The target was a shikimate 5-dehydrogenase-like protein from Pseudomonadota, possibly a single domain of it: MINKDTQLCMSLSGRPGNFGTMFHNYLYEKLGLNFIYKAFTTQDIEYAVKGVRALGIRGCAVSMPFKESCMPFLDEIHPSAQAIESVNTIVNDNGFLRAYNTDYIAIVKLIEKYRLDKMHG

The starting binder was an antibody Fv: VH: QVQLVQSGAEVKKPGSSVKVSCRASGGNSKYSYYSWVRQAPGQGLEWMGGISLFSGYAHYAQKFQGRVTITADASTSTAYMELSSLRSEDTAVYYCARADRDPDSPSSRYAYLLEYWGQGTLVTVSS VL: AIRMTQSPSSVSASVGDRVTITCRASQSIMRFLAWYQQKPGKAPKLLIYSASNLESGVPSRFSGSGSGTDFTLTISSLQPEDFATYYCQQHYRIRTTFGPGTKVDIK

Folding the sequences together gives this model.
């Protein structure tokens, strides 16, 4: 049940589809995680990325056309993203935005880390 | 208010290595980013690489990949740049520069800016 | 790597002159261009970031404009302390690059 403690993960793309949303929300339910996932597009990448920070959005997948243009607004670029100068994943670490270039599984790995941190913490 | 103090000038022989330090005082930033920029005599500025103090992630210009190592010690607020296999064309002034991450400051949100600069360290490579 | 060029390479000017320096990037860098001033024997000093934002303490006679690939630094009325070399820098990517510099000399 969605409540005030439900965490949001999202994607940003020029043409959002349904597969990522359906897949991730199914996965969250199966894993018992209090998360939801929603695909978005934007008319303004600067304010979209600032929104990720300001709203405490935990993870953001990034695809065309935003993979390069999002970079100036991030706090840190992992060497994987630096090597190809393209971002596909933003992770929000308490307002600190880190960027990676990895497969879509990175959002799932973030969720698994959060679940482990919550169990230990 | 931030001051960056670099280690002193060095004279090196070709083939050796040099390690330049940059110690910060004043200011307070958990998320500082240190950059290294060099300038050969009569030449322009050349970014070599940088390091995030918070994460320890180092980034390098393609030209220097494999010859430069950038490290940092958060407990002393000190960054280091080591350049190996020195050649005469590596004779230059080596600057450290720093950007502080402060969500409330417009300039600090751009980690690639060079807000604060050290005094420079002359490295001379000669036989 | 994003290649930066500057024009002119040098300019001779008198106190009171309007000086314009251009910078071009090999690809779009949006607005993420900085300008630095360097005097002989000194470290560079940040003047402008994000194309047009003046750094604190920089005189208002300095202004910047442009976006995409073409950018301009303007000194509206040159002062004796403005004779220096000026560098542009793209701060769009982590692998940042500088332009080759423009020397502003006394005529």
């Amino acid at each position: 049940m969605i409540n005030k403690d439900t965490q949001l993960c999202m994607s940003l793309s020029g043409r959002p589809g349904n597969f990522g949303t359906m897949f991730h929300n199914y996965l969250y339910e199966k894993l018992g995680l209090n998360f939801i996932y929603k695909a978005f597009t934007t008319q303004d990448i600067e304010y979209a990325v600032k929104g990720v920070r300001a709203l405490g959005i935990r993870g953001c997948a990034v695809s065309m056309p935003f993979k390069e243009s999002c970079m100036p607004f991030l706090d840190e670029i992992h060497p994987s993203a630096q090597a190809i100068e393209s971002v596909n994943t933003i992770v929000n670490d308490n307002g600190f935005l880190r960027a990676y270039n990895t497969d879509y599984i990175a959002i799932v790995k973030l969720i698994e880390k959060y679940r482990l941190d919550k169990m230990h913490g | 208010q931030v001051q960056l103090v670099q280690s002193g000038a060095e004279v090196k022989k070709p083939g050796s290595s040099v390690k330049v330090s940059c110690r910060a005082s004043g200011g307070n930033s958990k998320y500082s980013y240190y950059s290294w920029v060099r300038q050969a005599p009569g030449q322009g500025l050349e970014w070599m690489g940088g390091i995030s103090l918070f994460s320890g992630y180092a980034h390098y210009a393609q030209k220097f990949q494999g010859r430069v190592t950038i490290t940092a010690d958060a407990s002393t607020s000190t960054a280091y740049m080591e350049l190996s296999s020195l050649r005469s064309e590596d004779t230059a002034v080596y600057y450290c520069a720093r950007a502080d991450r402060d969500p409330d400051s417009p300039s600090s949100r751009y980690a690639y800016l060079l807000e604060y600069w050290g005094q420079g360290t002359l490295v001379t490579v000669s036989s | 790597a994003i290649r930066m060029t500057q024009s002119p390479s040098s300019v001779s000017a008198s106190v009171g002159d309007r000086v314009t320096i251009t910078c071009r990037a090999s690809q779009s860098i949006m607005r993420f261009l900085a300008w630095y001033q360097q005097k002989p024997g000194k470290a560079p000093k940040l003047l402008i970031y994000s194309a047009s934002n003046l750094e604190s303490g920089v005189p208002s006679r300095f202004s910047g404009s442009g976006s995409g690939t073409d950018f301009t630094l303007t000194i509206s009325s040159l002062q004796p302390e403005d004779f220096a070399t000026y560098y542009c820098q793209q701060h769009y990517r982590i692998r940042t690059t500088f332009g080759p510099g423009t020397k502003v000399d006394i005529k």

The site spanned helices, loops and strands, mixing charged residues such as Asp75 and Glu76 with nonpolar ones such as Pro72, Phe73 and Phe96. Binder residues carry H: (heavy chain) or L: (light chain), target residues have no prefix, and numbering is sequential along each chain. All structures and binding effects here were computed, not measured. Each mutant was made from and compared with the template, the best design up to that point.

## Mutant 1: both chains

Combining H:S55E, H:R109N, L:F32I and L:R95G reduced predicted binding. The mutant could not be placed reliably on the target. In the template, H:Ser55 hydrogen-bonded to Glu76, H:Arg109 lay near Arg53, L:Phe32 packed against Pro72 and Phe73, and L:Arg95 grazed Gln82, Ala83 and Glu85. A glutamate beside Glu76 may have been repelled, but no substitution could be blamed individually.

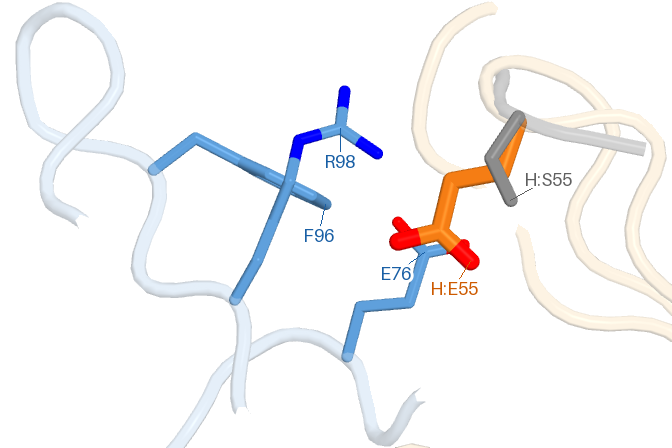
H:S55E superimposed on the template's pose near Glu76, Phe96 and Arg98, with the old side chain gray, the new one orange and target residues blue. Only one of the repeated predictions is pictured each time, with dashes for its possible hydrogen bonds; a bond that most other predictions lack is treated as absent in the text.

## Mutant 2: CDR-L3

L:Y92F gave a poorer predicted binder. The tyrosine had rested against Pro72, and phenylalanine left the binding mode uncertain. Only a hydroxyl had been removed, and the known contact did not explain why that mattered.

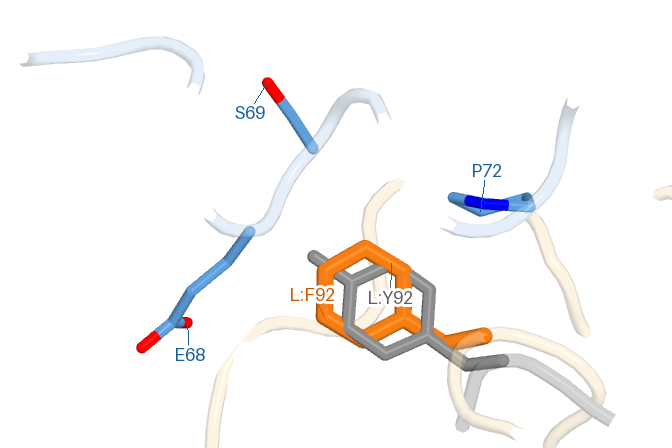
L:Y92F with Glu68, Ser69 and Pro72.

## Mutant 3: CDR-H3

With H:R109M, the modelled interaction got weaker. Removing a positive charge near Arg53 might have relieved repulsion, yet no dependable pose emerged. The arginine possibly offered something that outweighed the repulsion, such as attraction to acidic residues at the site.

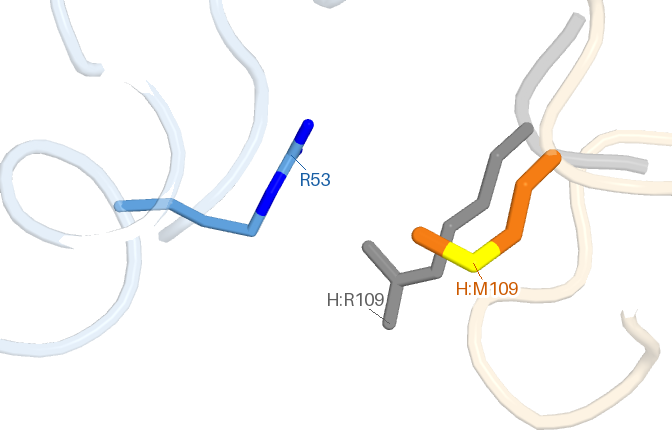
H:R109M superimposed on the template's pose beside Arg53.

## Mutant 4: CDR-H2

H:F54Y improved predicted binding. Tyrosine kept the phenylalanine's packing against Phe96 and Arg98 and added a hydrogen bond to Asp93. The gain plausibly came from supplying a polar partner without giving up the ring. This mutant became the template.

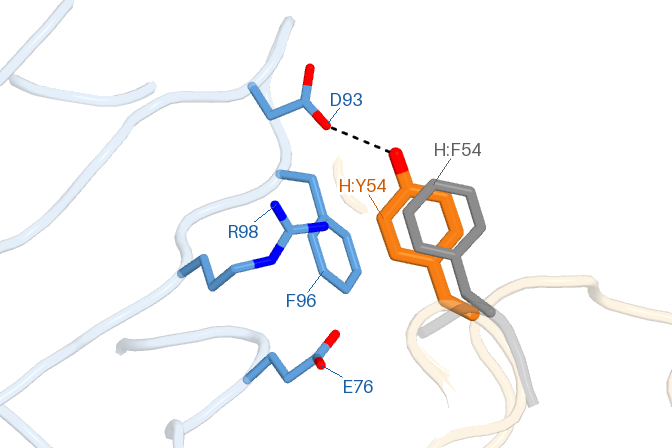
H:F54Y with Glu76, Asp93, Phe96 and Arg98.

## Mutant 5: CDR-H1

Predicted binding was greatly reduced by H:Y31A. The tyrosine had lain against Phe96, whereas the alanine mutant had no well-defined position on the target. A methyl group was probably too small to cover that aromatic surface.

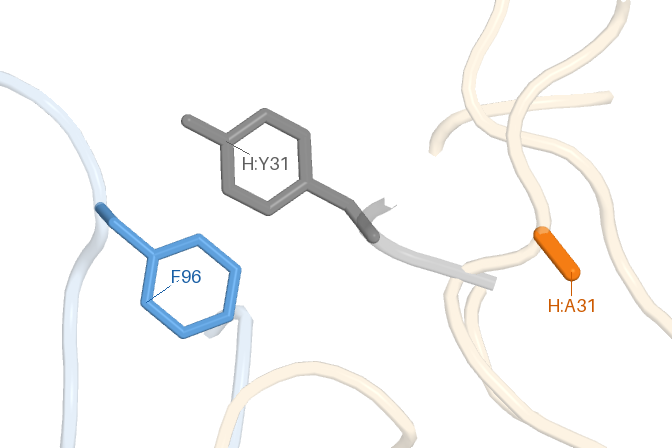
H:Y31A superimposed on the template's pose beside Phe96.

## Mutant 6: CDR-H2

H:Y57W made a far better predicted binder. Tyrosine had packed against Glu76, His78 and Pro79; tryptophan retained these and also reached Ile77, Arg98 and Tyr100. Its larger indole ring apparently bridged the loop and the neighboring strand.

Elsewhere, H:Tyr54 gained contact with Glu76 and H:Arg101 with Phe96, while H:Arg101 lost a salt bridge to Asp75 and H:Tyr110 left Phe73. The substitution was carried forward.

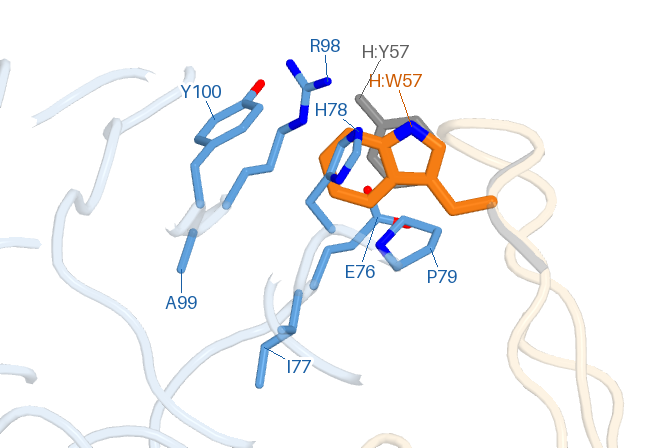
H:Y57W with Glu76, Ile77, His78, Pro79, Arg98, Ala99 and Tyr100.

## Mutant 7: CDR-H3

The modelled interaction got much weaker with H:R101G. Arginine had hydrogen-bonded to the backbone of Asp75 and leaned on Phe96, but glycine made no lasting contact. Also lost were the H:Arg109 salt bridge to Asp75 and the packing of H:Tyr54 on Glu76 and L:Met30 on Phe73. These wider losses suggested that the arginine helped to seat the whole Fv, although glycine may also have loosened the loop.

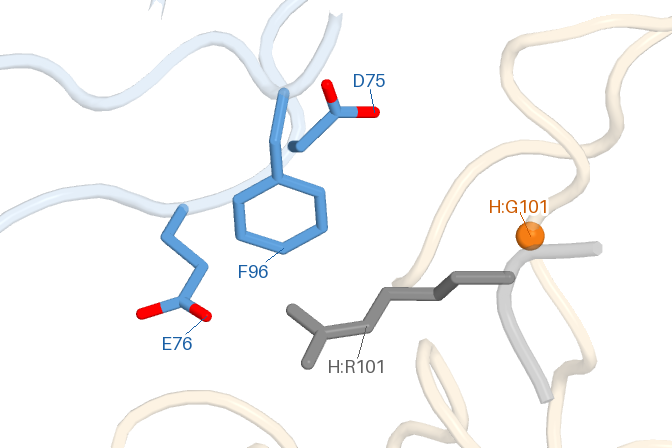
H:R101G with Asp75, Glu76 and Phe96.

## Mutant 8: CDR-H2

H:W57A sharply reduced predicted binding. Without the indole spanning Glu76 to Pro79, Arg98 and Tyr100, no credible complex was obtained. Tryptophan had outperformed tyrosine and now alanine, consistent with a position that rewarded a broad ring.

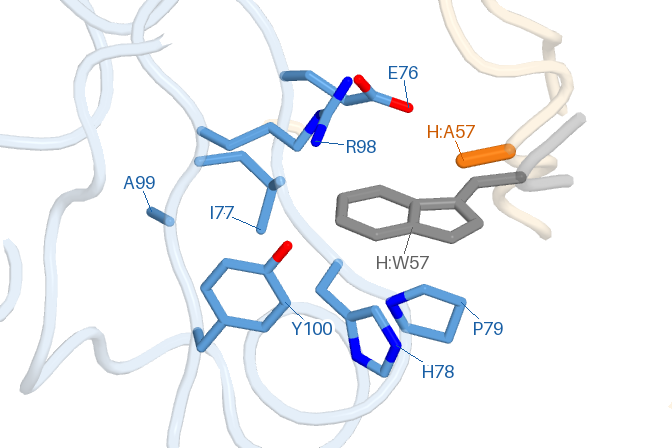
H:W57A with Glu76, Ile77, His78, Pro79, Arg98, Ala99 and Tyr100.

## Mutant 9: CDR-H2 and CDR-L3

Together, H:Y54W, H:S55Y, H:A58I and L:Y92L produced a far poorer predicted binder. Its orientation on the target was unresolved. In the template, H:Tyr54 touched Glu76 and Phe96 and hydrogen-bonded to Asp93, H:Ser55 bonded to Glu76, H:Ala58 brushed Pro79, and L:Tyr92 met Pro72. The enlarged side chains may have crowded CDR-H2, but the simultaneous loss of L:Tyr92 was another possible cause.

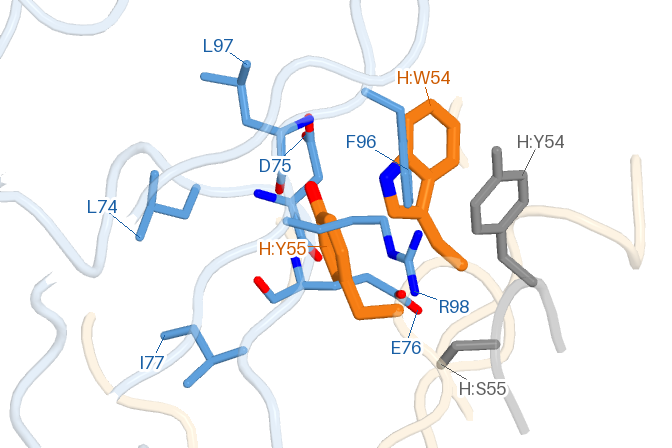
H:Y54W and H:S55Y superimposed on the template's pose near Leu74 to Ile77 and Phe96 to Arg98.

## Mutant 10: CDR-L1

Predicted binding was essentially unchanged by L:R31Y. Arginine had formed a salt bridge with Glu46 while lying near the positive Lys50. Tyrosine instead hydrogen-bonded to Glu46 and packed against it, and H:Tyr54 lost contact with Glu76. Giving up an attraction and a repulsion together may have balanced out. The template kept its arginine.

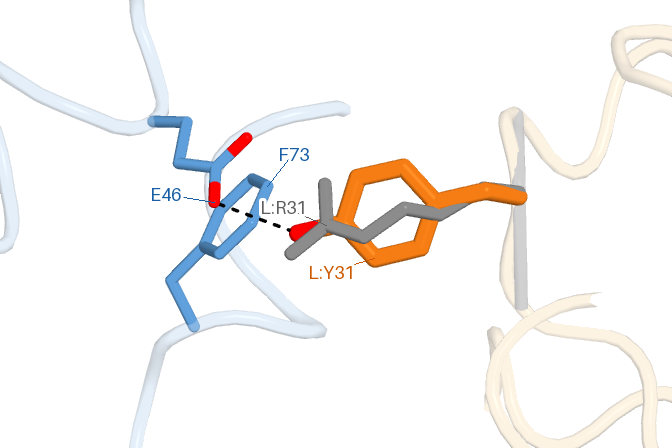
L:R31Y with Glu46 and Phe73.

## Mutant 11: CDR-H1

H:Y31F left the modelled interaction about as strong as before. Phenylalanine covered Phe96 as tyrosine had, although H:Arg101 lost contact with Phe96 and H:Arg109 lost its packing on Arg53 and salt bridge to Asp75. Set beside the alanine result, this implied that the ring mattered more than the hydroxyl. The substitution was not retained.

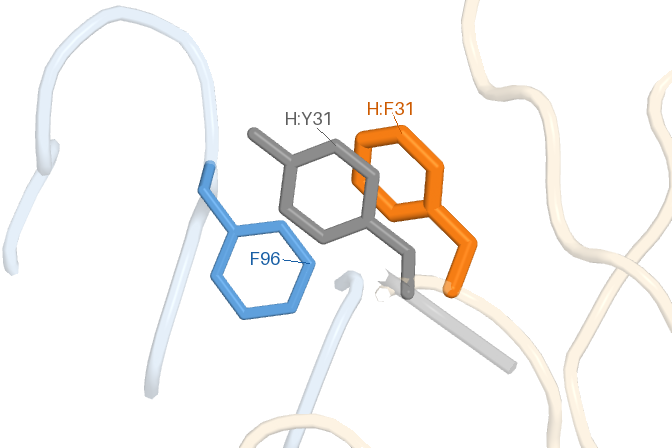
H:Y31F with Phe96.

## Mutant 12: both chains

The set H:S107E, L:E55Q, L:R93Y and L:I94F yielded a better predicted binder. The first two positions had no persistent target contact before or after. L:Arg93 had formed salt bridges with Glu68 and Glu85 and touched Met71; tyrosine gave up the bridges, kept Met71, and both packed against and hydrogen-bonded to Glu85. L:Phe94 preserved the isoleucine's contacts with Ile77 and Gln82 and added Met71 and Glu85.

Meanwhile, H:Tyr54 lost contact with Glu76 and H:Arg101 with Phe96. Broader aromatic packing by CDR-L3 was a plausible source of the gain, though no substitution was tested alone. All four entered the template.

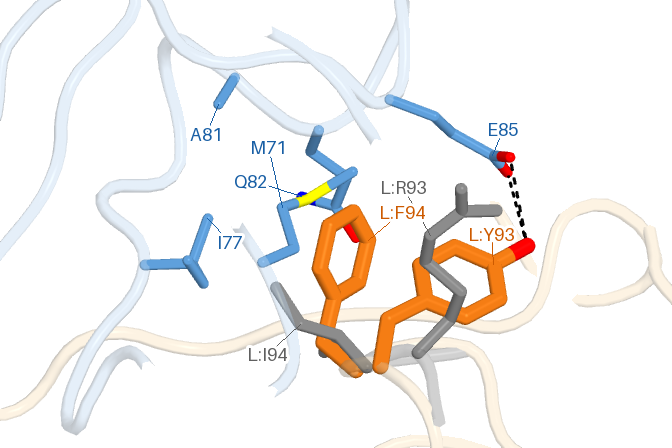
L:R93Y and L:I94F with Met71, Ile77, Ala81, Gln82 and Glu85, the old binder superimposed on the new pose.

## Mutant 13: CDR-L1

L:M30V made the modelled interaction much weaker. Methionine had reached Phe73, whereas the shorter, branched valine held no stable contact. H:Arg109 also drew away from Arg53 and lost its salt bridge to Asp75. Side-chain length therefore seemed important, beyond hydrophobicity alone.

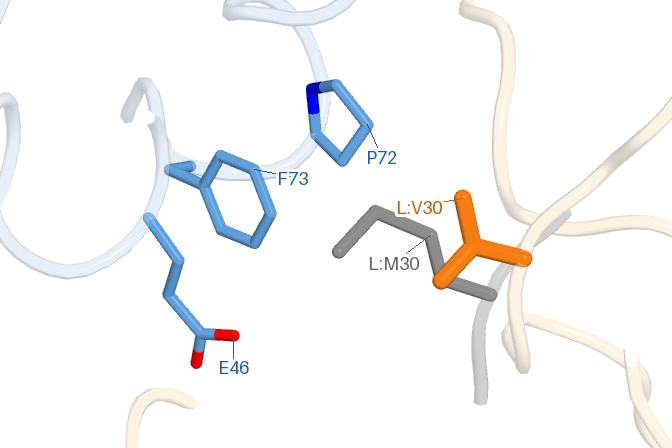
L:M30V with Glu46, Pro72 and Phe73.

## Mutant 14: CDR-L1

With L:F32W, predicted binding fell steeply. Phenylalanine had fitted against Pro72 and Phe73, but the tryptophan mutant settled into no trustworthy arrangement. This patch may have lacked room for the larger ring.

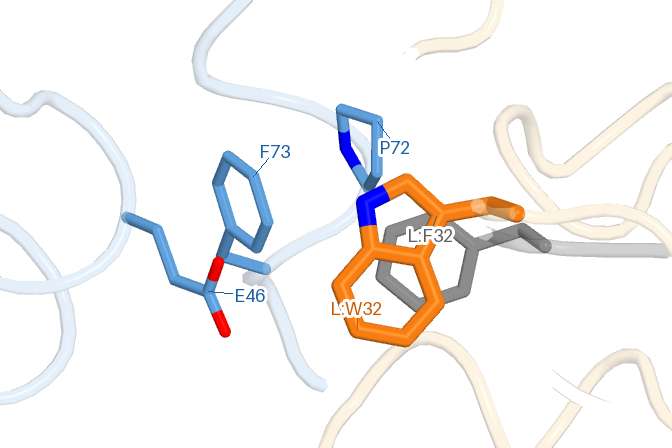
L:F32W with Glu46, Pro72 and Phe73.

## The final design

Mutant 12 was the best overall, carrying H:F54Y, H:Y57W, H:S107E, L:E55Q, L:R93Y and L:I94F. It was a far better predicted binder than the starting Fv, and its interface was modelled with moderate confidence.

Its sequence was: VH: QVQLVQSGAEVKKPGSSVKVSCRASGGNSKYSYYSWVRQAPGQGLEWMGGISLYSGWAHYAQKFQGRVTITADASTSTAYMELSSLRSEDTAVYYCARADRDPDSPESRYAYLLEYWGQGTLVTVSS VL: AIRMTQSPSSVSASVGDRVTITCRASQSIMRFLAWYQQKPGKAPKLLIYSASNLQSGVPSRFSGSGSGTDFTLTISSLQPEDFATYYCQQHYYFRTTFGPGTKVDIK

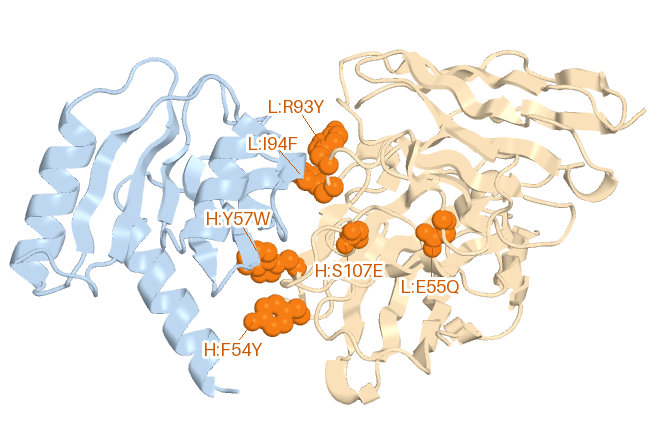
The final complex, with the target pale blue, the binder pale orange and side chains that differ from the start as orange spheres.

## What the target favored

The predictions favored aromatic side chains sized to each patch. Tryptophan at H:57 gave the largest gain, covering the Glu76 to Pro79 segment, Arg98 and Tyr100. Phe96 was well served by tyrosine or phenylalanine at H:31 and by tyrosine at H:54, although the latter's bond to Asp93 was not evident in the final model. Around Pro72 and Phe73, the preferred residues were L:Met30, L:Phe32 and L:Tyr92. L:Tyr93 and L:Phe94 suited the surface around Met71 and Glu85, with support only as part of a group.

Polar contacts complemented this packing. The models favored arginine at H:101 and H:109 near acidic Asp75 and Glu76, and H:Ser52 and H:Ser55 remained hydrogen-bonded to Glu76. Either arginine or tyrosine served at L:31 opposite Glu46.

The changes to avoid, by these predictions, were shortening H:31, H:57, H:101 or L:30, enlarging L:32 to tryptophan, removing the L:Tyr92 hydroxyl, and replacing H:Arg109 merely because it lay near a like charge.